# Reading a nanobody interface on a bacterial TIR domain

The target was a TIR domain-containing protein from an unclassified member of the Acidobacteriota, possibly a single domain of a longer chain. Its site combined a charged helical face, neighbouring loops and a nonpolar patch.

Target sequence: MSYKAFVSSTVKDIDLARDLAQRLEGAGIKVNAVDKAAASGEVISTKIKRALTEADEVFVILTQESLDNSNLMFEIGAASSLRKRITPIVVGLEPGELPSIIRNLKYVRYPDVGKYIEGLERQAKAA

The binder was a nanobody of 113 residues.

Starting sequence: QVQLQESGGGLVQAGGSLRLSCAASGNTYRFLGAGWYRQAPGKEREFVAAILYFGSTKYADSVKGRFTISRDNAKNTVYLQMNSLKPEDTAVYYCASRRGRYWGQGTQVTVSS

In silico complex, binder last:
């Protein structure tokens, strides 16, 4: 219960978000929400806002289908304004296909998530 | 571009087993979720099973308990272990990437009574 994650995706990619959440929970990371990005102008529920605020890290699933999704970009912006650790998880995209906001972040390719989690575990032990 | 190649099909008696393989090549970082579909003569192509990169699976009800999908991520390969085969499992089996973006050529499975 010590390290909490929030996983965000578009509706079309919720399967990948759930698959990632399973992997994270298998490593002892609490996934306090798996969320589809809210439509632009819609009010994010109180439960989702709380889950985002309480998270230590925000994972965002990015696929070719999500690049034009303004709702997902808005959720990244919201997490950034809360000064959250944001880790984009890139699925089948070339670096040149990434929006500039994503290229400015330390992103991880989907197959490399296991290595990323090992790094998190080492940081926790060194603290 | 991902290329998918199925293998392992053939003729088998009812009650028997086969293991299908789907090997991916090309831009394999795009091969993160895959599944099997089948098409019997005169029927629509139907979903059989799917697996995502970290092991989440889904099965059609007609094969649940008899078929097992698995993957070897190091080899970019997805497997379908088919046990307790029935004549109604006779079909061409296709491997497909997530969302059906890439398809293999198909492998024939024939289950004799």
């Amino acid at each position: 219960m010590s390290y909490k994650a929030f996983v965000s995706s578009t509706v079309k990619d919720i399967d990948l978000a759930r698959d990632l959440a399973q992997r994270l929970e298998g490593a002892g990371i609490k996934v306090n929400a798996v969320d589809k990005a809210a439509a632009s102008g819609e009010v994010i529920s109180t439960k989702i806002k709380r889950a985002l605020t309480e998270a230590d890290e925000v994972f965002v699933i990015l696929t070719q289908e999500s690049l034009d999704n303004s709702n997902l970009m808005f959720e990244i912006g919201a997490a950034s304004s809360l000064r959250k650790r944001i880790t984009p998880i890139v699925v089948g995209l070339e670096p040149g296909e990434l929006p500039s906001i994503i290229r400015n972040l330390k992103y991880v390719r989907y197959p490399d998530v296991g290595k990323y989690i090992e790094g998190l575990e080492r940081q926790a032990k060194a603290a | 571009q991902v290329q998918l190649q199925e293998s392992g099909g053939g003729l088998v008696q009812a009650g028997g087993s086969l293991r299908l393989s789907c090997a991916a090549s090309g831009n394999t970082y795009r091969f993160l979720g895959a599944g099997w579909y089948r098409q019997a003569p005169g029927k629509e192509r139907e979903f059989v099973a799917a697996i995502l990169y970290f092991g989440s699976t889904k099965y059609a009800d007609s094969v649940k308990g008899r078929f097992t999908i698995s993957r070897d991520n190091a080899k970019n390969t997805v497997y379908l272990q088919m046990n307790s085969l029935k004549p109604e499992d006779t079909a061409v089996y296709y491997c497909a990437s997530r969302r059906g973006r890439y398809w293999g050529q198909g492998t024939q499975v024939t289950v004799s009574s």

Numbering runs sequentially along each chain and follows no antibody scheme. All structures and outcomes came from computed predictions of the interface, and none was measured.

At the start, the binder's CDR1 loop lay by the target's Val91 and Gly92, CDR2 lay over the target's Asp19, and CDR3 faced the target's acidic Asp13, Asp15 and Glu65. Each variant was built on the running best, initially this starting design.

## The charged edges of the site

Carrying Y53H, R99L and R101V, the binder was predicted to interact far more weakly than the starting design. The binder's Tyr53 had packed on the target's Tyr110 and Pro111. Its Arg99 had formed salt bridges with the target's Asp13 and Glu65, and its Arg101 with Glu65. No reliable pose emerged, so new contacts could not be read. Losing both charges while shrinking the ring may have been too much at once.

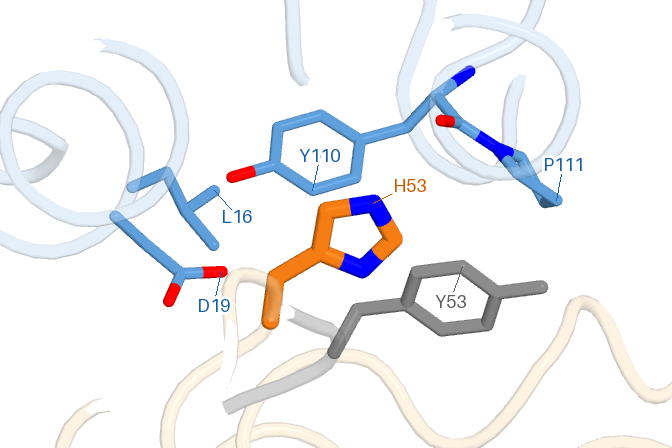
Y53H laid onto the earlier pose near the target's Asp19, Tyr110 and Pro111, with the old side chain gray, the new one orange and target residues blue. These views use one predicted model apiece and draw its polar contacts as dashes; the text counts only contacts that most of the models share.

The Y29E, S56R and R99M substitutions reduced predicted affinity and left the placement uncertain. The binder's Tyr29 had hydrogen-bonded to the target's Glu94, which a glutamate might repel. Its Ser56 had hydrogen-bonded to the target's Asp19. Arginine complements that charge but may be too long for the space, while methionine at 99 cannot form salt bridges.

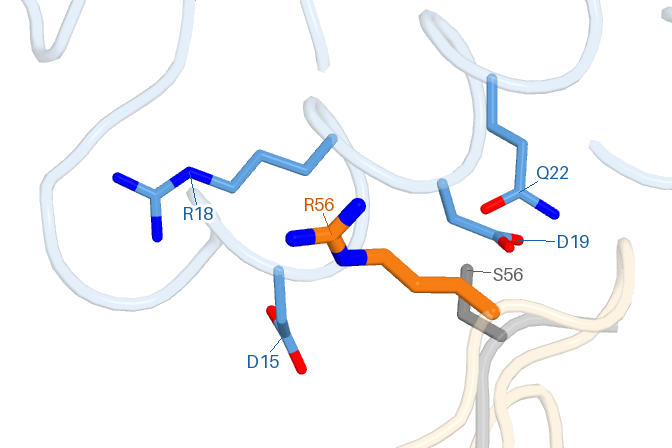
S56R beside the target's Arg18, Asp19 and Gln22.

The computed effect of R30G, L32I and S56R on binding was a large reduction, with no dependable pose. The binder's Arg30 had engaged the target's Gly92 and Glu97, and its Leu32 had rested on the target's Val91, Tyr110 and Pro111. Arg56 had now appeared in two weaker variants, making it a suspect, though it was never tested alone.

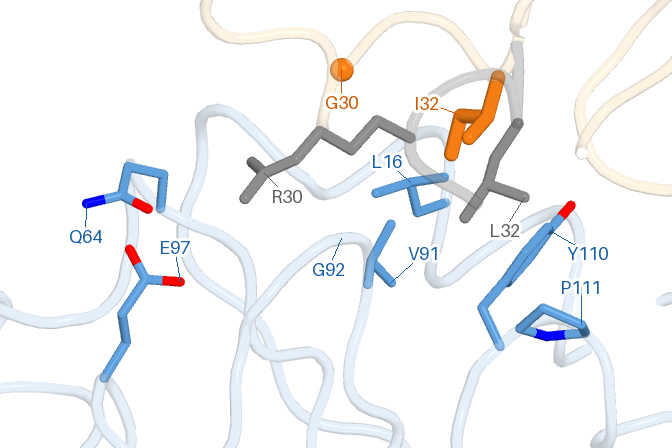
L32I and R30G near the target's Val91, Gly92, Glu97 and Pro111.

With L32I and R99Q, binding was expected to increase, and this variant became the running best. The binder's Ile32 covered the same nonpolar target residues as leucine had. Its Gln99 gave up the salt bridges and only grazed the target's Lys12 and Glu65. The contacts did not explain the gain, but Arg99 was evidently dispensable in this setting.

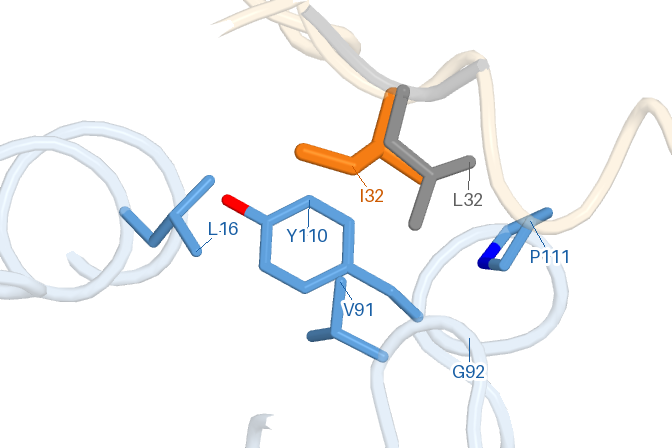
L32I among the target's Val91, Tyr110 and Pro111.

## CDR2 and the surface around Asp19

For I32D, L52F and Y53D, the prediction was a large loss in complex formation, and the binder found no settled position. Its Ile32 and Tyr53 had both packed on the target's Tyr110 and Pro111, and its Leu52 on the target's Asp15, Leu16 and Asp19. Aspartates were probably poor replacements, since burying charge against nonpolar groups is costly and the nearby helix was already acidic.

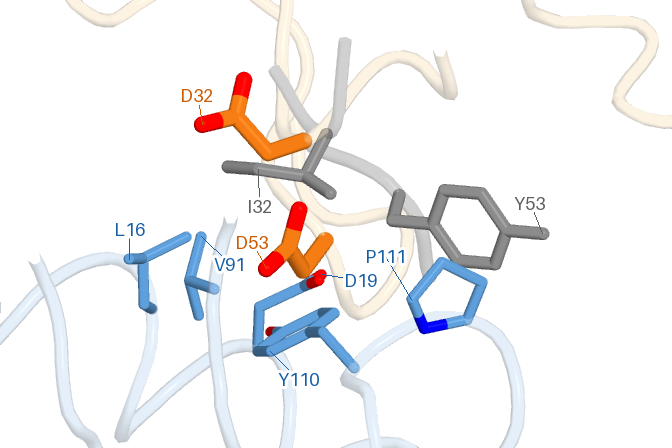
I32D and Y53D laid onto the earlier pose near the target's Asp19, Val91, Tyr110 and Pro111.

The forecast for L52G, Y53F and K58Y was much lower affinity, without a trustworthy pose. Phenylalanine kept the ring at binder position 53, and the binder's Lys58 had made no lasting contact. The likeliest cause was therefore glycine at 52, which removed the side chain lying on the target's helix.

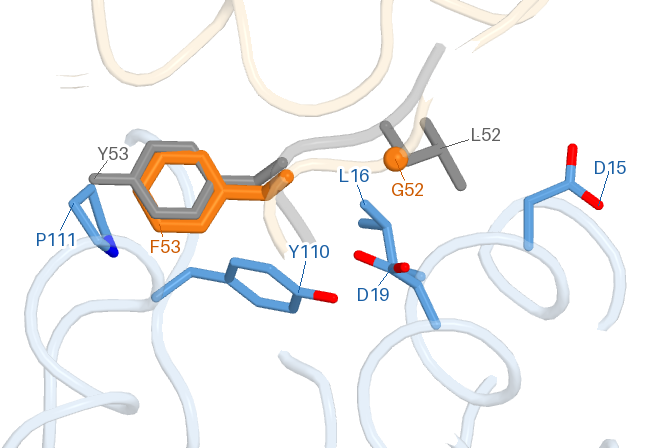
Y53F and L52G near the target's Asp15, Leu16, Asp19 and Tyr110.

Carrying R30G, I32L and L52G, the binder was modelled as interacting far more weakly than the running best, and could not be placed with confidence. Leucine at 32 had been compatible with the starting interface. Suspicion fell on the glycines, which removed side chains from beside the target's Gly92 and Leu16 and may have loosened both loops.

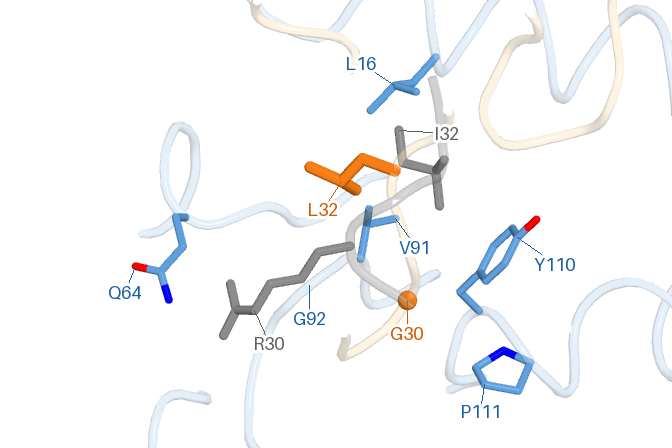
I32L and R30G near the target's Val91, Gly92 and Tyr110.

The F54L, G55A and Q99M substitutions sharply reduced predicted affinity, leaving no clear pose. The binder's Phe54 had packed on the target's Asp19, Leu20, Arg23, Tyr110 and Val113, a broad surface that leucine might fill less well. The backbone of its Gly55 had hydrogen-bonded to the target's Asp19, and even a methyl group can strain a glycine turn. Its Gln99 had little contact to lose.

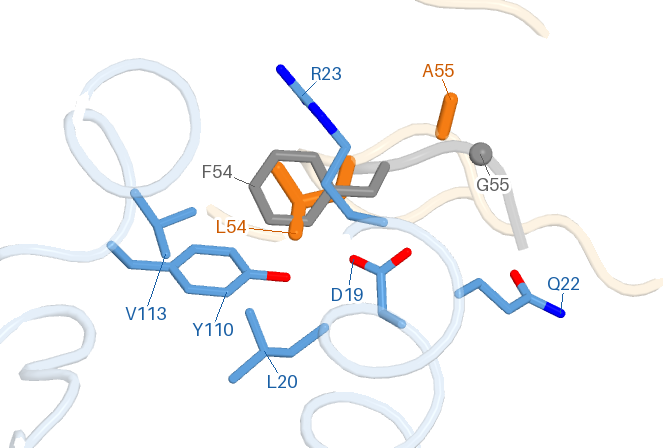
F54L and G55A by the target's Asp19, Leu20, Arg23 and Val113.

The predicted effect of L52W, S56T and Q99R was an improvement, and all three were carried forward. The binder's Trp52 lost leucine's contact with the target's Leu16 but still packed on Asp15 and Asp19, adding a hydrogen bond to Asp15, for which its ring NH is well suited. Thr56 kept serine's bonds to the target's Asp19 and also reached Gln22. Arg99 regained its salt bridges and its bond to the target's Lys12 backbone. Each mutation added polar contacts, so none could take sole credit.

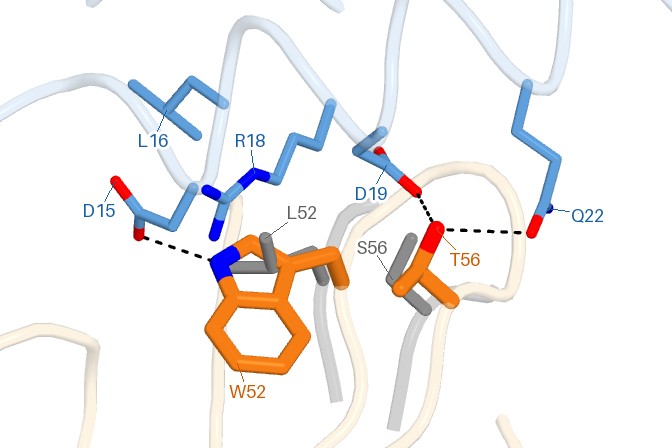
S56T and L52W beside the target's Asp15, Asp19 and Gln22.

## CDR1 and the CDR2 turn

With Y29W, F54S and G55L, binding was expected to fall steeply, and the pose was unresolved. In the running best, the binder's Tyr29 lay on the target's Arg109 and Pro111, while its Gly55 only brushed the target's Asp19 and Gln22. Serine at 54 probably left the surface around the target's Tyr110 and Val113 uncovered, and leucine at 55 may have distorted the turn.

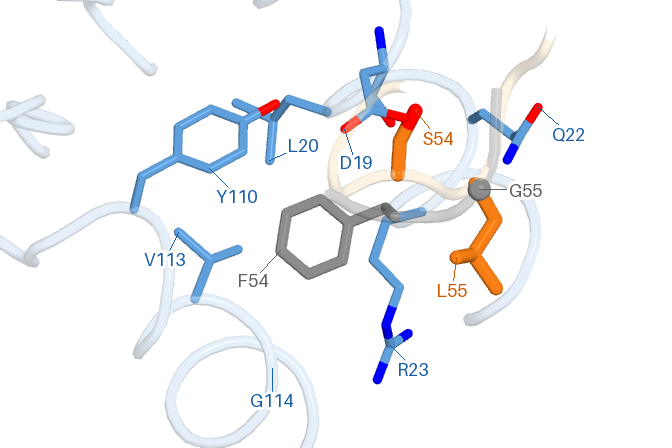
F54S and G55L laid onto the earlier pose near the target's Asp19, Arg23, Tyr110 and Val113.

For Y29V, R30S and G33A, the prediction was a gain, making this the running best. The binder's Val29 packed on the target's Val91 and Gly92, in place of tyrosine's contacts with Arg109 and Pro111. Ser30 lost arginine's bond to the target's Gly92, and neither it nor Ala33 touched the target consistently. The binder's Ile32 also left the target's Pro111. Valine may have fitted the nonpolar patch better, but the contacts alone did not account for the gain.

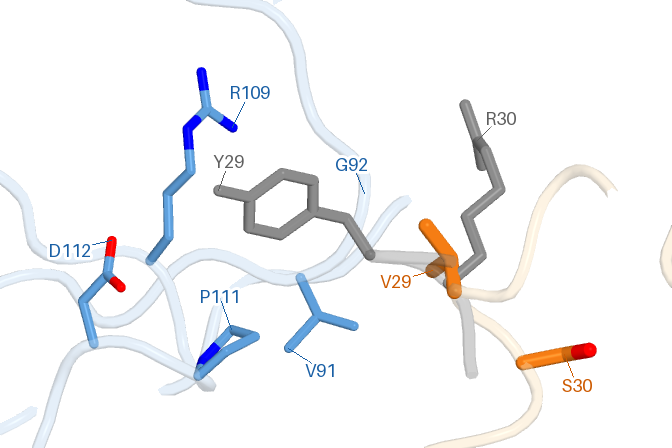
Y29V and R30S near the target's Val91, Gly92, Arg109 and Pro111.

The reading on F54L, G55Y and R101K was a predicted loss in affinity. The binder's Leu54 touched the target's Leu20 but lost phenylalanine's packing on Tyr110 and the backbone bond to Gln22. Tyr55 scarcely met the target's Asp19. Lys101 kept the positive charge yet lost the salt bridge to the target's Glu65, perhaps for lack of arginine's reach. The binder's Val29 and Ile32 also lost the target's Val91, suggesting that the disturbance had spread to CDR1.

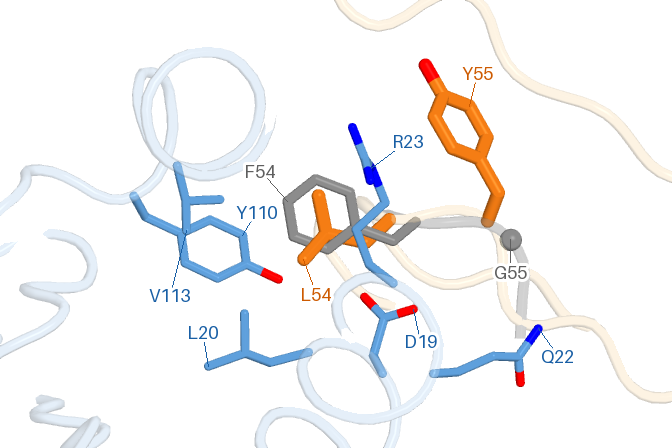
F54L and G55Y by the target's Leu20, Gln22, Arg23 and Tyr110.

## The aromatic side chains and the CDR3 arginines

Carrying Y53I, G55H and R99N, the binder formed a far weaker predicted interaction, with no reliable placement. Isoleucine lacked the flat ring that the binder's Tyr53 had laid on the target's Tyr110 and Pro111, and histidine added bulk to the turn. Asparagine gave up Arg99's salt bridges, but glutamine had been tolerated there, so the CDR2 mutations seemed the likelier cause.

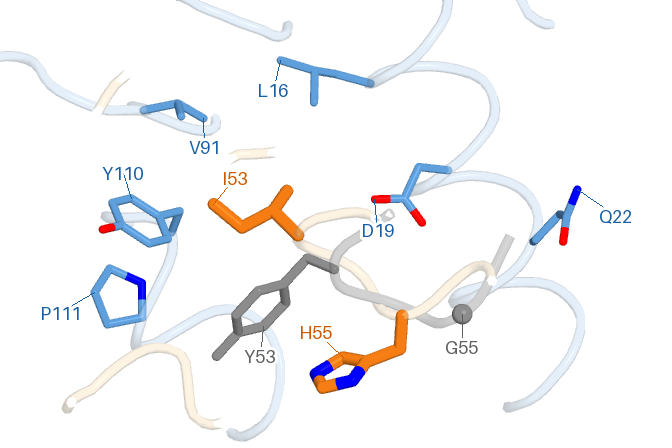
Y53I and G55H near the target's Asp19, Gln22, Tyr110 and Pro111.

The W52K and R98Q substitutions greatly reduced modelled affinity and gave no convincing pose. The binder's Arg98 had formed salt bridges with the target's Asp13 and Asp15, bonded to the Lys12 backbone and packed on Leu16. Glutamine could not supply that charge. Lysine at 52 offered one near the target's Asp15, but lacked tryptophan's broad packing face and apparently did not compensate.

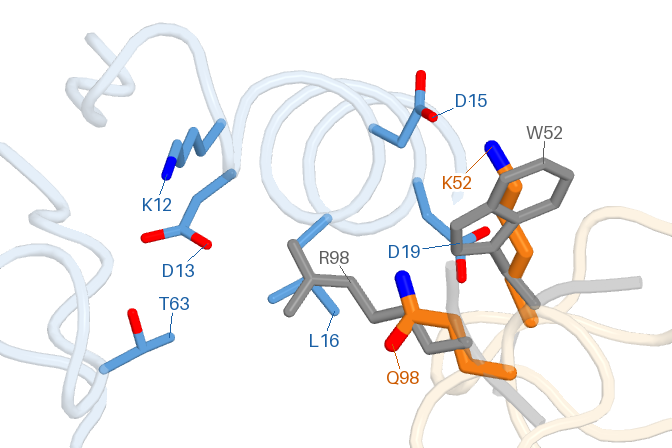
R98Q and W52K near the target's Lys12, Asp13, Asp15 and Asp19.

The expected effect of W52S and R99Y on binding was a large reduction, with the pose left in doubt. Serine was probably too small to cover the target's Asp15 and Asp19 as the binder's Trp52 had, echoing the variants with glycine there. Tyrosine at 99 also placed an uncharged ring where arginine had paired with the target's Asp13 and Glu65.

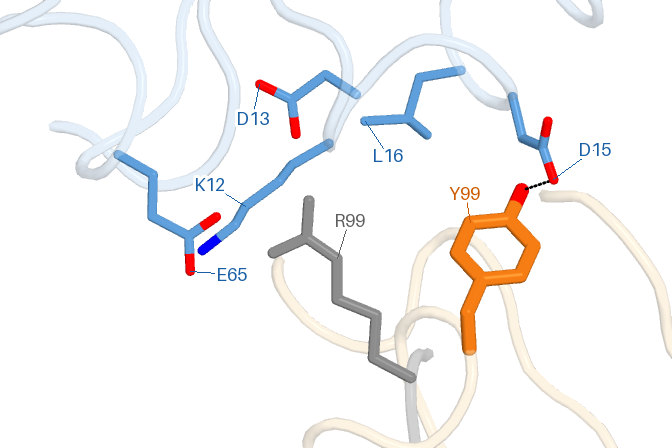
R99Y near the target's Lys12, Asp13 and Glu65.

With Y53N and G55H, binding was predicted to drop far below the running best, and no firm pose remained. Both mutations lay in CDR2, so intact CDR3 arginines were not enough to hold the modelled complex. The cause could have been lost ring packing on the target's Tyr110 and Pro111, strain in the turn, or both.

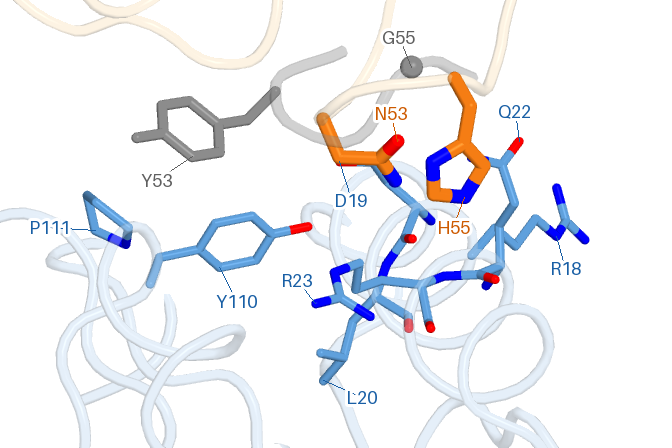
Y53N and G55H laid onto the earlier pose near the target's Asp19, Gln22, Tyr110 and Pro111.

For F54I, T56R and R99Y, the prediction was a large loss, again without a dependable pose. Isoleucine removed the binder's ring from beside the target's Arg23 and Tyr110. Arginine replaced a compact hydroxyl side chain bonded to the target's Asp19 and Gln22, and tyrosine removed Arg99's charge. Any of these could have contributed.

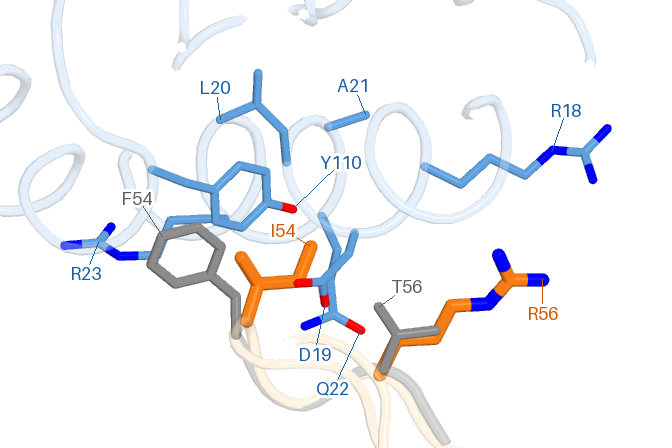
F54I and T56R laid onto the earlier pose near the target's Asp19, Gln22, Arg23 and Tyr110.

## What the target wants

The best design overall carried Y29V, R30S, L32I, G33A, L52W and S56T. Its interface was modelled with confidence, and it was predicted to bind far better than the start.

Final sequence: QVQLQESGGGLVQAGGSLRLSCAASGNTVSFIAAGWYRQAPGKEREFVAAIWYFGTTKYADSVKGRFTISRDNAKNTVYLQMNSLKPEDTAVYYCASRRGRYWGQGTQVTVSS

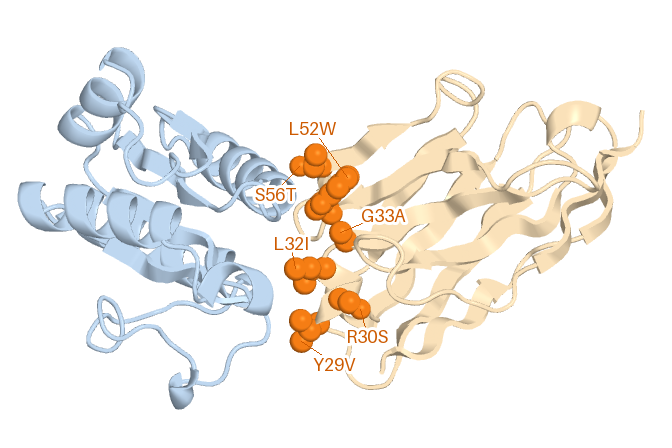
The final complex, with the target pale blue, the binder pale orange and side chains that differ from the start as orange spheres.

The predictions favored an interface centred on CDR2, with the binder's Tyr53, Phe54 and Thr56 all hydrogen-bonding through their backbones to the target's Asp19. They favored tryptophan at binder position 52 against the target's Asp15, tyrosine at 53 on Tyr110 and Pro111, and phenylalanine at 54 among Arg23, Tyr110 and Val113. Glycine was preferred at 55, and a small hydroxyl side chain at 56.

On the flanks, they favored branched nonpolar residues at binder positions 29 and 32 against the target's Val91, and arginines at 98, 99 and 101 facing the target's Asp13, Asp15 and Glu65. The arginines at 30 and 99 could each be replaced in some settings.

Because mutations always came in groups, the warnings apply to combinations. The predictions disfavored variants with glycine or serine at binder position 52, replacements for Tyr53 or Phe54, any side chain at 55, arginine at 56, or aspartate against the target's nonpolar patch.